# Editing a minibinder against an HPA2-related acetyltransferase

The target is a bacterial protein annotated as histone acetyltransferase HPA2 and related acetyltransferases.

Target sequence: MEIRIAVEQDITVLTKYDHHISKDELLNSIRLNRVYIGEMDGKFIGWLRFNLFWDNTPFMNMLFLLDDYRGSGFGKELVNYWEEKMKKLNHEVVMTSTASDEYAQHFYVKKGYQTVGGFNFLEAPYEIIMMKKL

Starting binder sequence: SPSRIVYVFVLAVTAGGEERERYLNYLPPGIHEEARKLAEEFKKVETDEDIDELVRKIMKIFGMPPKTDDLKRVFERAKKRVKKKVEERKAAQ

Computed backbone of the complex, before any changes:
Amino acid sequence: MEIRIAVEQDITVLTKYDHHISKDELLNSIRLNRVYIGEMDGKFIGWLRFNLFWDNTPFMNMLFLLDDYRGSGFGKELVNYWEEKMKKLNHEVVMTSTASDEYAQHFYVKKGYQTVGGFNFLEAPYEIIMMKKL
Amino acid sequence: SPSRIVYVFVLAVTAGGEERERYLNYLPPGIHEEARKLAEEFKKVETDEDIDELVRKIMKIFGMPPKTDDLKRVFERAKKRVKKKVEERKAAQ
Repeated sequence: MEIRIAVEQDITVLTKYDHHISKDELLNSIRLNRVYIGEMDGKFIGWLRFNLFWDNTPFMNMLFLLDDYRGSGFGKELVNYWEEKMKKLNHEVVMTSTASDEYAQHFYVKKGYQTVGGFNFLEAPYEIIMMKKL
Repeated sequence: SPSRIVYVFVLAVTAGGEERERYLNYLPPGIHEEARKLAEEFKKVETDEDIDELVRKIMKIFGMPPKTDDLKRVFERAKKRVKKKVEERKAAQ
């Protein structure tokens, strides 16, 4: 898998798949170098999008692979790439979240993340906040 | 978690008018029209098969078909929410 930083031209492919964010906010994220694209043979297969929690701490908001590319370790490759980029930018801490009844928390525990709290948003299941020291 | 938006979308689809508009504020504008369209479809949802179909449509909007164990849990929880709303509607008739 090849991983690259998204550019503004990627807005077209990303808006086809990322329905979790407005187009304007997605474009802002691209302009801030906060979207990473995974490719196989030049073909789009997934992305990682992050923001800054409390303005200065990287928070992974989206990790997504197209159906045909799930379960092959590509999610781990995207996260590893992101963590290395954050480390090179002198971030000591990174964050993410997952629902309390999802096995995804075990993936993050294996990668060295620890639970640090959580909340319920509206009537959604409890969301666990996870943190890792790089 | 990406799954949180599925639950908020279900709230918008199954809510009454003014309440729906409040839930839509927590969803990207680009999917508001689809939420309103599915809210009209919800009025015709009666059977467990109808509930399954509606929830699959919702999860597909977000690229989250219930193929993994985690997404199957999202699917079952969302169905339970929709079923509760269908039963409330039937009890009020």

All structures and outcomes here are computed, and none is measured in an experiment.

## The first helix and the target's acidic patch

Q: Should we expect the binder edits Ile5 to Lys and Leu11 to Asn to change binding?

A: No, predicted binding stays about level. Both first-helix residues trade some packing for polarity: Lys5 adds a hydrogen bond to the backbone of target His20, while Asn11 bonds to target Leu122's backbone instead of packing on Leu122 and Glu123. The starting design remains the parent sequence.

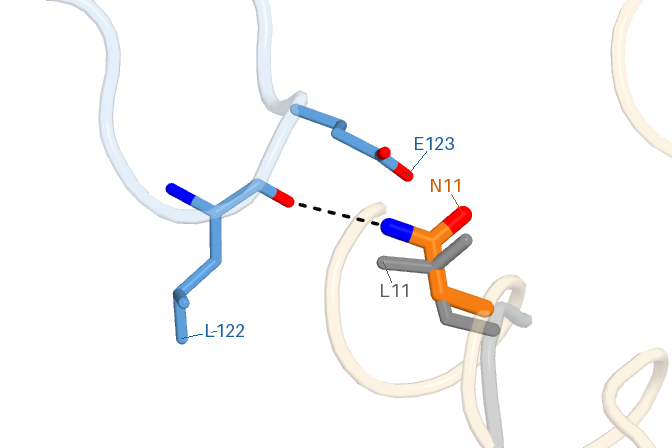
Leu11 to Asn beside target Leu122 and Glu123, with the old side chain gray, the new one orange and the target blue. In every panel, a dashed line is a polar contact in that particular model; the description keeps to bonds found in a majority of the models.

Q: Judge the mutant with Tyr26 to Phe and Arg73 to Ile: does binding drop?

A: No, it is predicted to climb. In helix 2, Phe26 keeps tyrosine's contact with target Phe121 and Leu122. In helix 5, Ile73 gives up a hydrogen bond to target Tyr103 but packs along Asp101, Glu102 and Tyr103. Nonpolar contact may suit either spot. This mutant becomes the parent sequence.

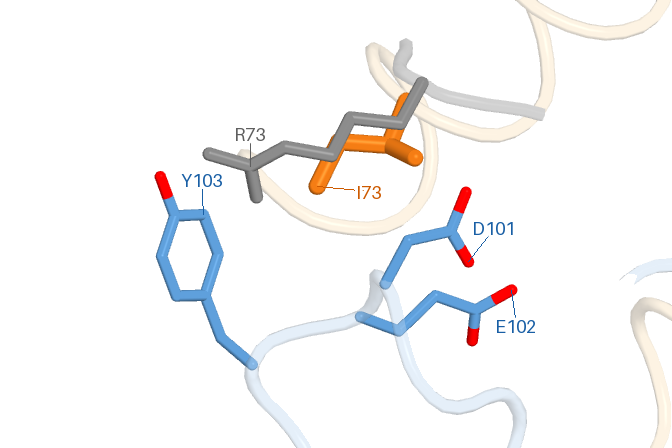
Arg73 to Ile beside target Asp101, Glu102 and Tyr103.

Q: What verdict would you give Ile73 to Gln with Arg77 to Lys?

A: Unfavourable; predicted binding goes down. Gln73 loses isoleucine's broad packing, and Lys77, a turn along helix 5, loses arginine's salt bridges to target Asp101 and Glu102. Keeping the positive charge does not preserve those pairings, perhaps because lysine has less reach.

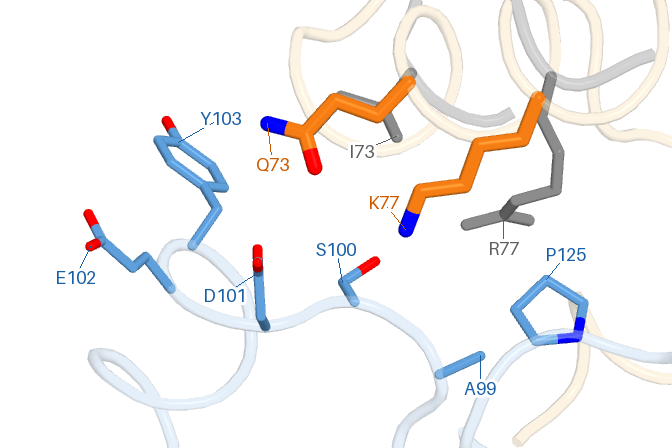
Arg77 to Lys and Ile73 to Gln near target Asp101, Glu102, Tyr103 and Pro125.

## Around the target's histidines and acidic patch

Q: After Pro29 to Leu and Phe62 to Met, does binding go down?

A: Yes, in the model it does. Leu29, in helix 3, finds no lasting partner. Met62, in helix 4, still lies against target His19 and His20, but the following binder loop lets go of target Arg70 and Phe64. New contacts nearby apparently fail to compensate.

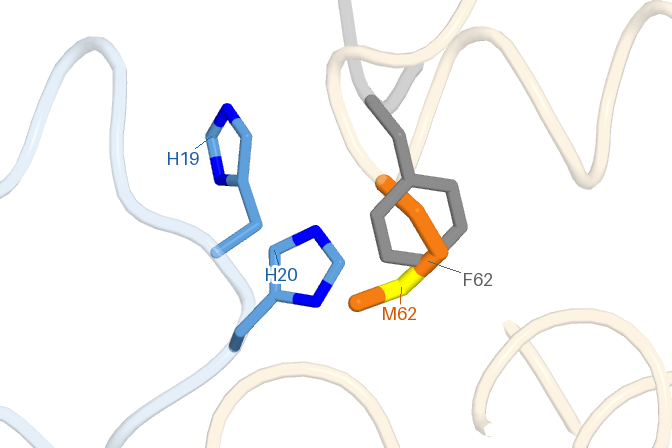
Phe62 to Met beside target His19 and His20.

Q: Will Leu11 to His with Asp70 to Phe leave binding intact, or change it?

A: Change it, much for the worse by prediction. His11 rests on target Glu123 as leucine does. Asp70, in helix 5, hydrogen-bonds to the backbone of target Tyr103 and Ala104, which a phenyl ring cannot do. Phe70 shifts toward target Ala99 and Asp101, and losing that polar anchor is the likelier cause.

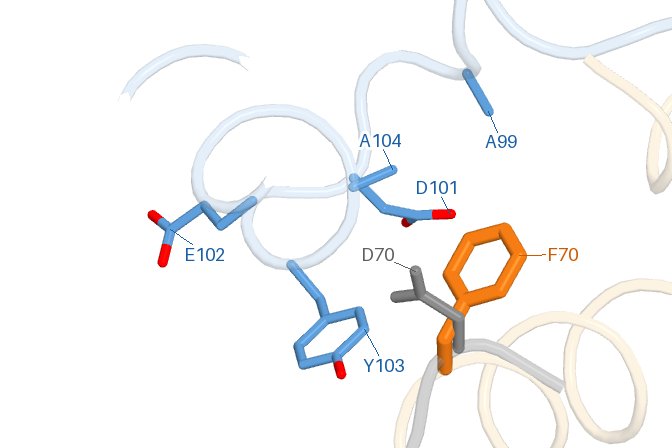
Asp70 to Phe among target Ala99, Asp101, Glu102, Tyr103 and Ala104.

Q: Take Arg4 to Glu with Ile73 to Met: does binding drop?

A: No, modelled binding holds steady. Residue 4, in the first helix, leaves target Phe121 for Pro125 and Glu127, despite sharing the latter's negative charge. Met73 packs only on target Asp101. Gains elsewhere, including binder Pro2 against target His20, may balance this. The parent sequence is unchanged.

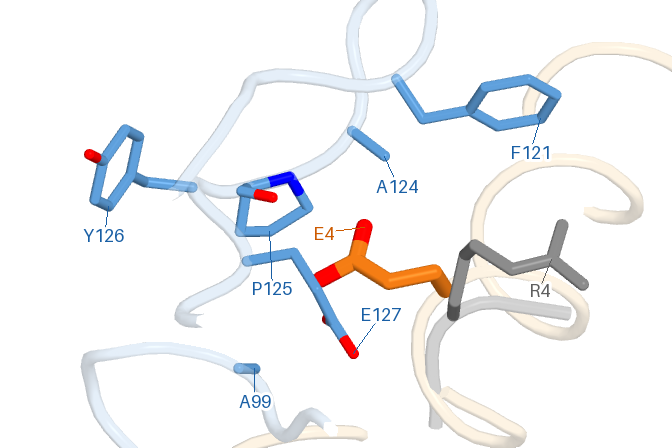
Arg4 to Glu near target Phe121, Pro125 and Glu127.

Q: What is the verdict on Tyr23 to Leu with Arg77 to Val?

A: Unfavourable; computed binding falls. In helix 2, Leu23 hardly reaches target Leu122, where tyrosine packs. Short, uncharged Val77 cannot pair with target Asp101 or Glu102 and only grazes Pro125. Both edits shorten a side chain that seems to need its length.

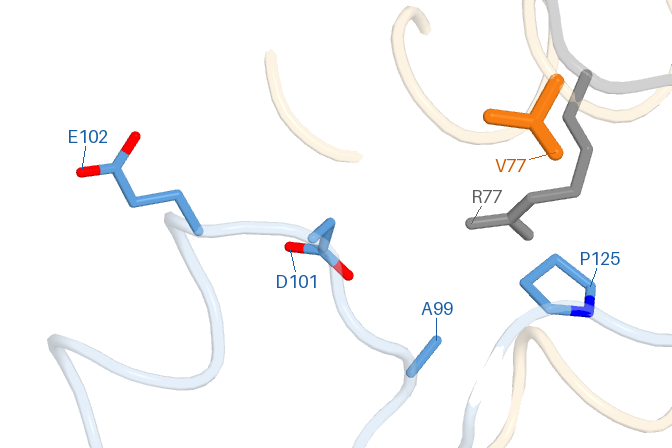
Arg77 to Val near target Asp101, Glu102 and Pro125.

Q: With Ser3 to Arg and Gly63 to Pro, does binding decline?

A: Yes, the predicted decline is large. Near the binder's N-terminus, Arg3 replaces a hydrogen bond to target Glu102 with a salt bridge. Pro63 packs on target Tyr17, His20 and Phe64, but glycine's backbone bond to target Arg70 goes, as does the salt bridge from binder Lys67 to target Asp67. Proline may force this loop out of shape.

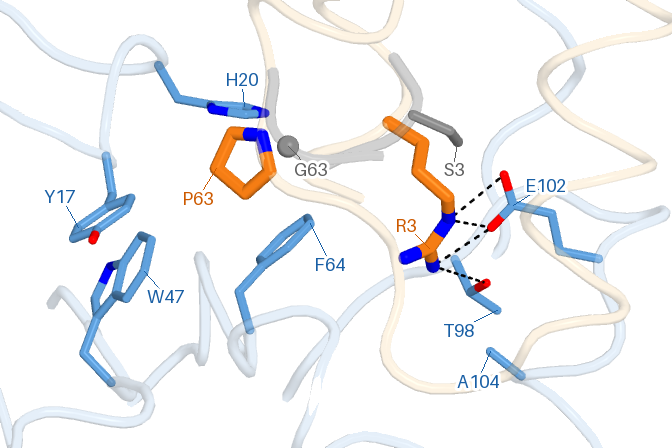
Gly63 to Pro and Ser3 to Arg, with target Tyr17, His20, Phe64 and Glu102.

## The N-terminus and the target's Phe121 loop

Q: Should we expect Arg4 to Ala with Leu11 to Tyr to change binding?

A: Yes, for the better, the model says. Ala4 gives up most of arginine's contact with target Phe121. Tyr11 keeps the packing on target Glu123 and adds hydrogen bonds to the backbone of Glu123 and Ala124. Its long reach and hydroxyl plausibly help, though neither edit is tested alone. This is the new parent sequence.

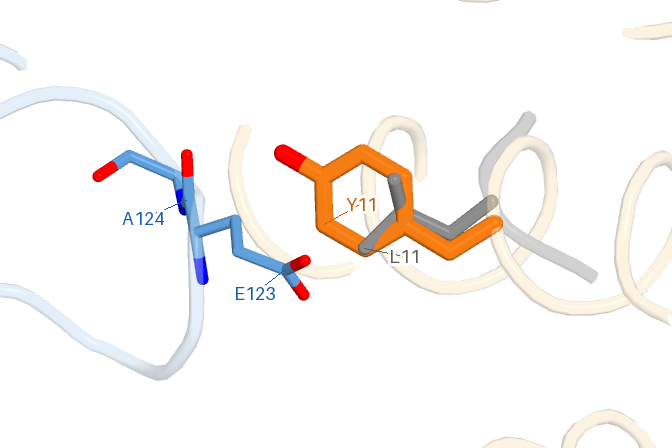
Leu11 to Tyr beside target Glu123 and Ala124.

Q: Judge Ser1 to Asn with Tyr23 to Arg: does binding drop?

A: Yes, it is predicted to drop sharply. Asn1 still hydrogen-bonds to target Glu127, but no longer through its own backbone. Arg23 gains a salt bridge to target Glu123 while surrendering tyrosine's packing on Leu122 and Glu123. An exposed charge pair may be a poor substitute for that fit.

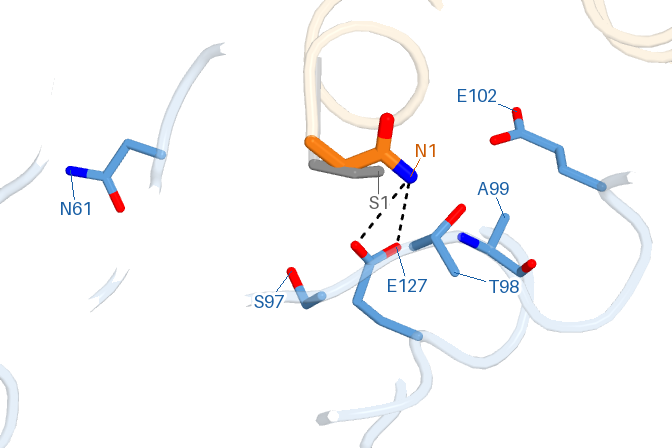
Ser1 to Asn near target Ser97, Thr98, Glu102 and Glu127.

Q: How would you rate Pro2 to Ser with Pro28 to Thr?

A: Very unfavourable; modelled binding falls a long way. Ser2 stays on target His20 but loses Met62. In the loop after helix 2, Thr28 keeps its packing and adds bonds to the backbone of target Ile21 and Ser22. The contacts hardly explain so large a loss; the prolines' rigidity may matter.

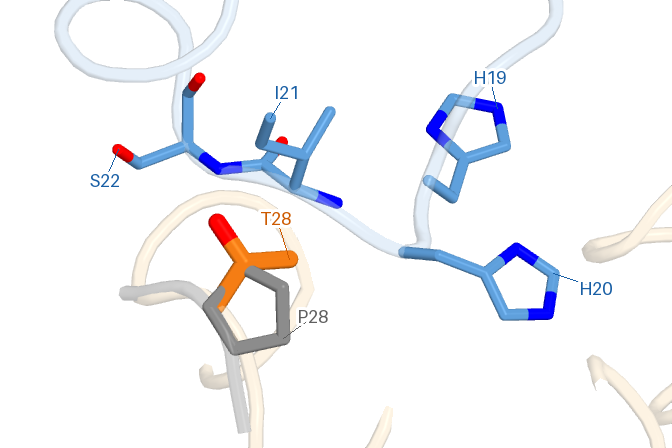
Pro28 to Thr beside target His20, Ile21 and Ser22.

Q: After Ser1 to Met and Pro29 to Trp, does binding go down?

A: Yes, the prediction is weaker binding. Met1 abandons serine's hydrogen bonds to target Glu127 and settles on target Phe64, suggesting that a greasy side chain does not suit the polar pocket. Trp29, for all its bulk, only brushes target Ser22, as proline does.

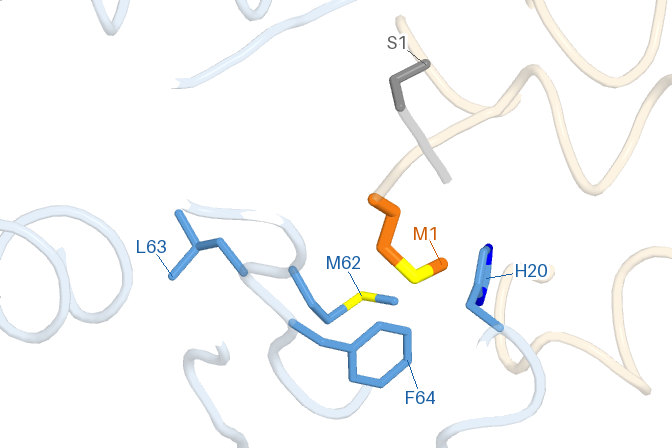
Ser1 to Met near target His20, Met62 and Phe64, with the old binder laid onto the new pose.

Q: Will Tyr7 to Val with Ile31 to Glu preserve binding, or alter it?

A: Preserve it, as far as the model can tell. In the first helix, Val7 shifts from target Ala124 and Pro125 to Glu123 and Ala124, and binder Tyr11 loses its bonds to the target backbone. Glu31, in helix 3, gains a hydrogen bond to target His19, possibly offsetting that. The parent sequence stays.

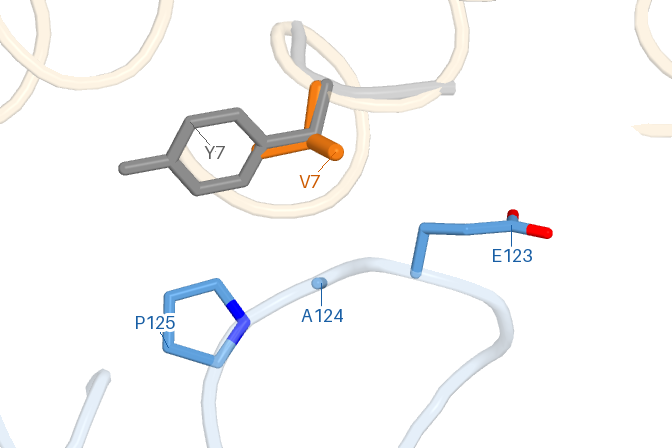
Tyr7 to Val beside target Glu123, Ala124 and Pro125.

Q: Consider Ala4 to Arg with Phe26 to Trp: does binding drop?

A: Yes, computed binding drops steeply. Arg4 returns to target Phe121, and Trp26 packs on Phe121 and Leu122 as phenylalanine does. Binder Pro2 stops packing on target His20, but the contacts otherwise say little. Two larger side chains may crowd the same target ring.

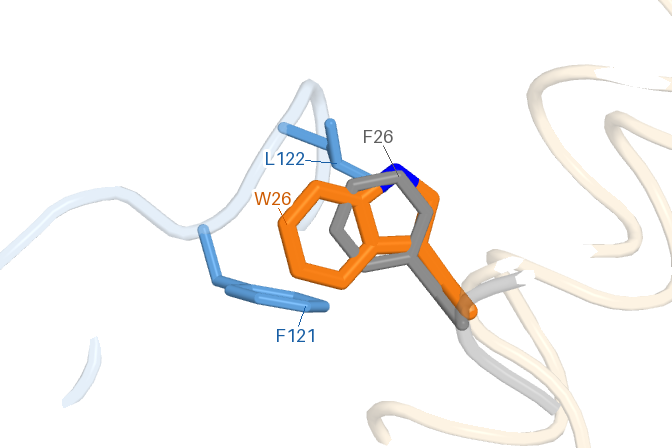
Phe26 to Trp beside target Phe121 and Leu122.

## Helix 5 and its partners across the interface

Q: What verdict would you give Tyr11 to Leu with Ile73 to Arg?

A: Unfavourable; predicted binding goes down. Both edits restore starting residues. Leu11 has no hydroxyl to bond with the backbone of target Glu123 and Ala124. Arg73 hydrogen-bonds to target Asp101 and Tyr103, yet the pair still fares worse. This fits a benefit from Tyr11, Ile73 or both.

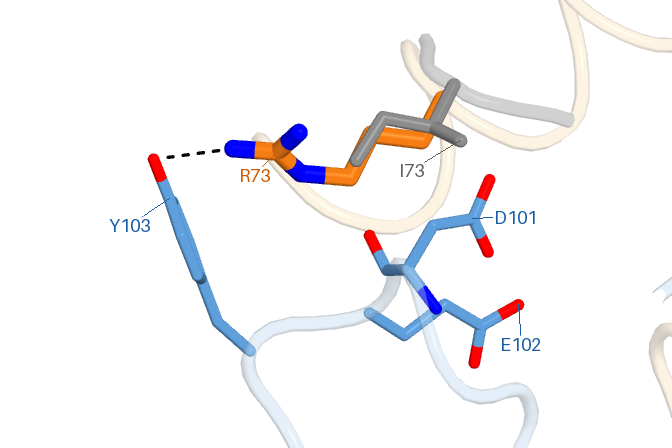
Ile73 to Arg beside target Asp101, Glu102 and Tyr103.

Q: With Asp70 to Glu and Arg77 to Met, does binding weaken?

A: Yes, greatly, in the prediction. Glu70 touches target Tyr103 and Ala104 but no longer bonds to their backbone, probably because the extra carbon misplaces its carboxylate. Neutral Met77 loses the salt bridge to target Asp101. Binder Ser3 also releases target Glu102.

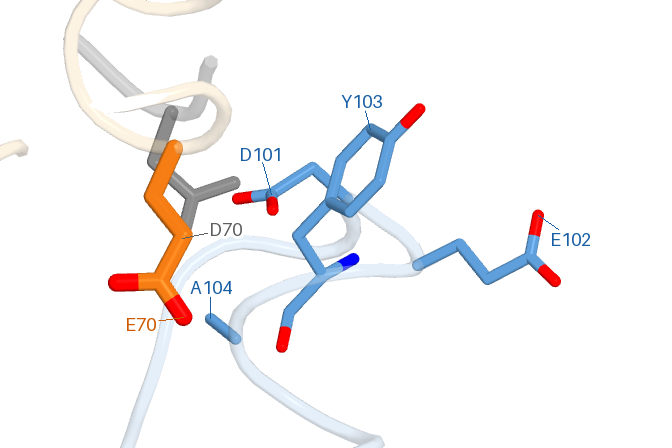
Asp70 to Glu near target Asp101, Glu102, Tyr103 and Ala104.

Q: Should we expect Pro65 to Ala with Asp70 to Asn to leave binding intact?

A: No, it is predicted to worsen. Asn70 keeps the bonds to the target backbone and replaces a like-charge encounter with target Glu102 with a hydrogen bond, which looks harmless. Ala65, in the loop before helix 5, loses proline's packing on target Asp67 and may loosen the loop. Either edit could be responsible.

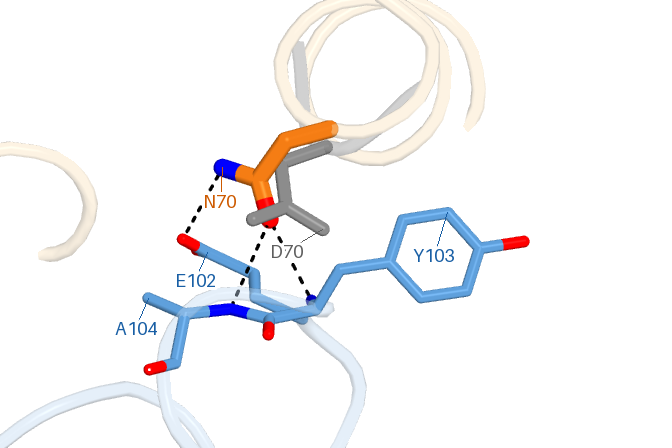
Asp70 to Asn beside target Glu102, Tyr103 and Ala104.

Q: Judge Ser1 to Thr with Asp69 to Trp: does binding drop?

A: Yes, modelled binding drops. Thr1 packs on target Thr98 and Glu127 and keeps its backbone bond to Glu127, but the side-chain bond disappears, perhaps because the added methyl turns the hydroxyl away. Trp69, in helix 5, meets only target Tyr103, like the smaller aspartate.

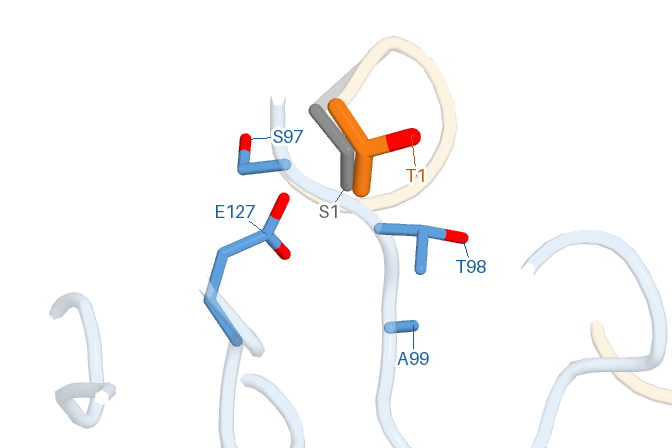
Ser1 to Thr near target Ser97, Thr98, Ala99 and Glu127.

Q: What is the verdict on Phe62 to Tyr with Asp70 to Glu?

A: Unfavourable; computed binding declines. Tyr62 packs on target His19 and His20 with no new bond from its hydroxyl. Glu70 again misses the target backbone, and it sits near the like charge of target Asp101, which loses its salt bridge with binder Arg77. The longer acid is the more likely culprit.

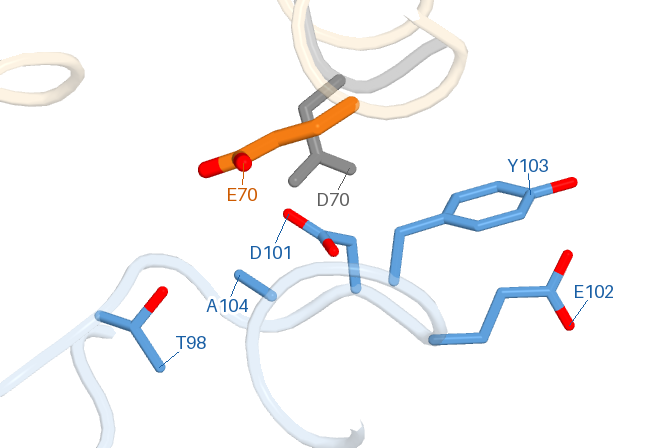
Asp70 to Glu near target Thr98, Asp101, Glu102, Tyr103 and Ala104.

## What the target wants from a binder

The best design carries Arg4 to Ala, Leu11 to Tyr, Tyr26 to Phe and Arg73 to Ile. Its interface is modelled with confidence, and it is predicted to bind far better than the start.

Final binder sequence: SPSAIVYVFVYAVTAGGEERERYLNFLPPGIHEEARKLAEEFKKVETDEDIDELVRKIMKIFGMPPKTDDLKIVFERAKKRVKKKVEERKAAQ

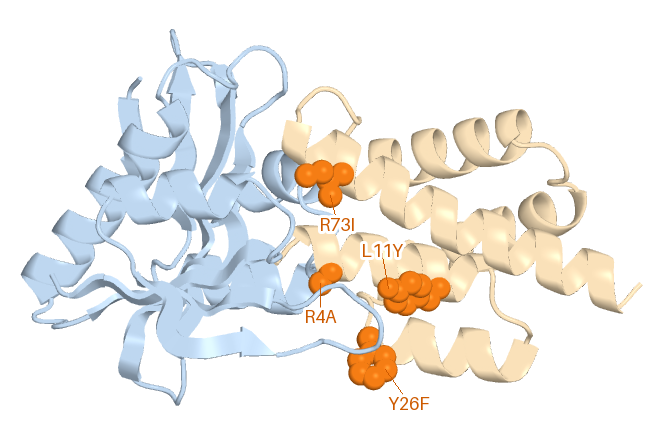
The final complex, with the target pale blue, the binder pale orange and side chains that differ from the start as orange spheres.

Because the edits come in pairs, preferences at single positions are inferences. At the target's Asp101 to Ala104 patch, the predictions favor binder Asp70 for short-range bonds to the backbone, nonpolar Ile73 for packing and Arg77 for a salt bridge. Along the target's Phe121 to Pro125 loop, they favor aromatic rings at binder positions 11, 23 and 26, with hydroxyls at 11 and 23 and a small residue at 4.

Small polar Ser1 and Ser3 suit target Glu127 and Glu102. Binder Pro2, Pro28 and Phe62 cover the region around target His20, while Gly63 and Pro65 help seat the adjoining binder loop. Positions 5, 7 and 31 look more tolerant.

The predictions argue against lengthening residue 70, replacing Arg77, enlarging residues 1 or 26, and adding or removing prolines at the interface. A new hydrogen bond or salt bridge often fails to pay for the packing or backbone shape lost alongside it.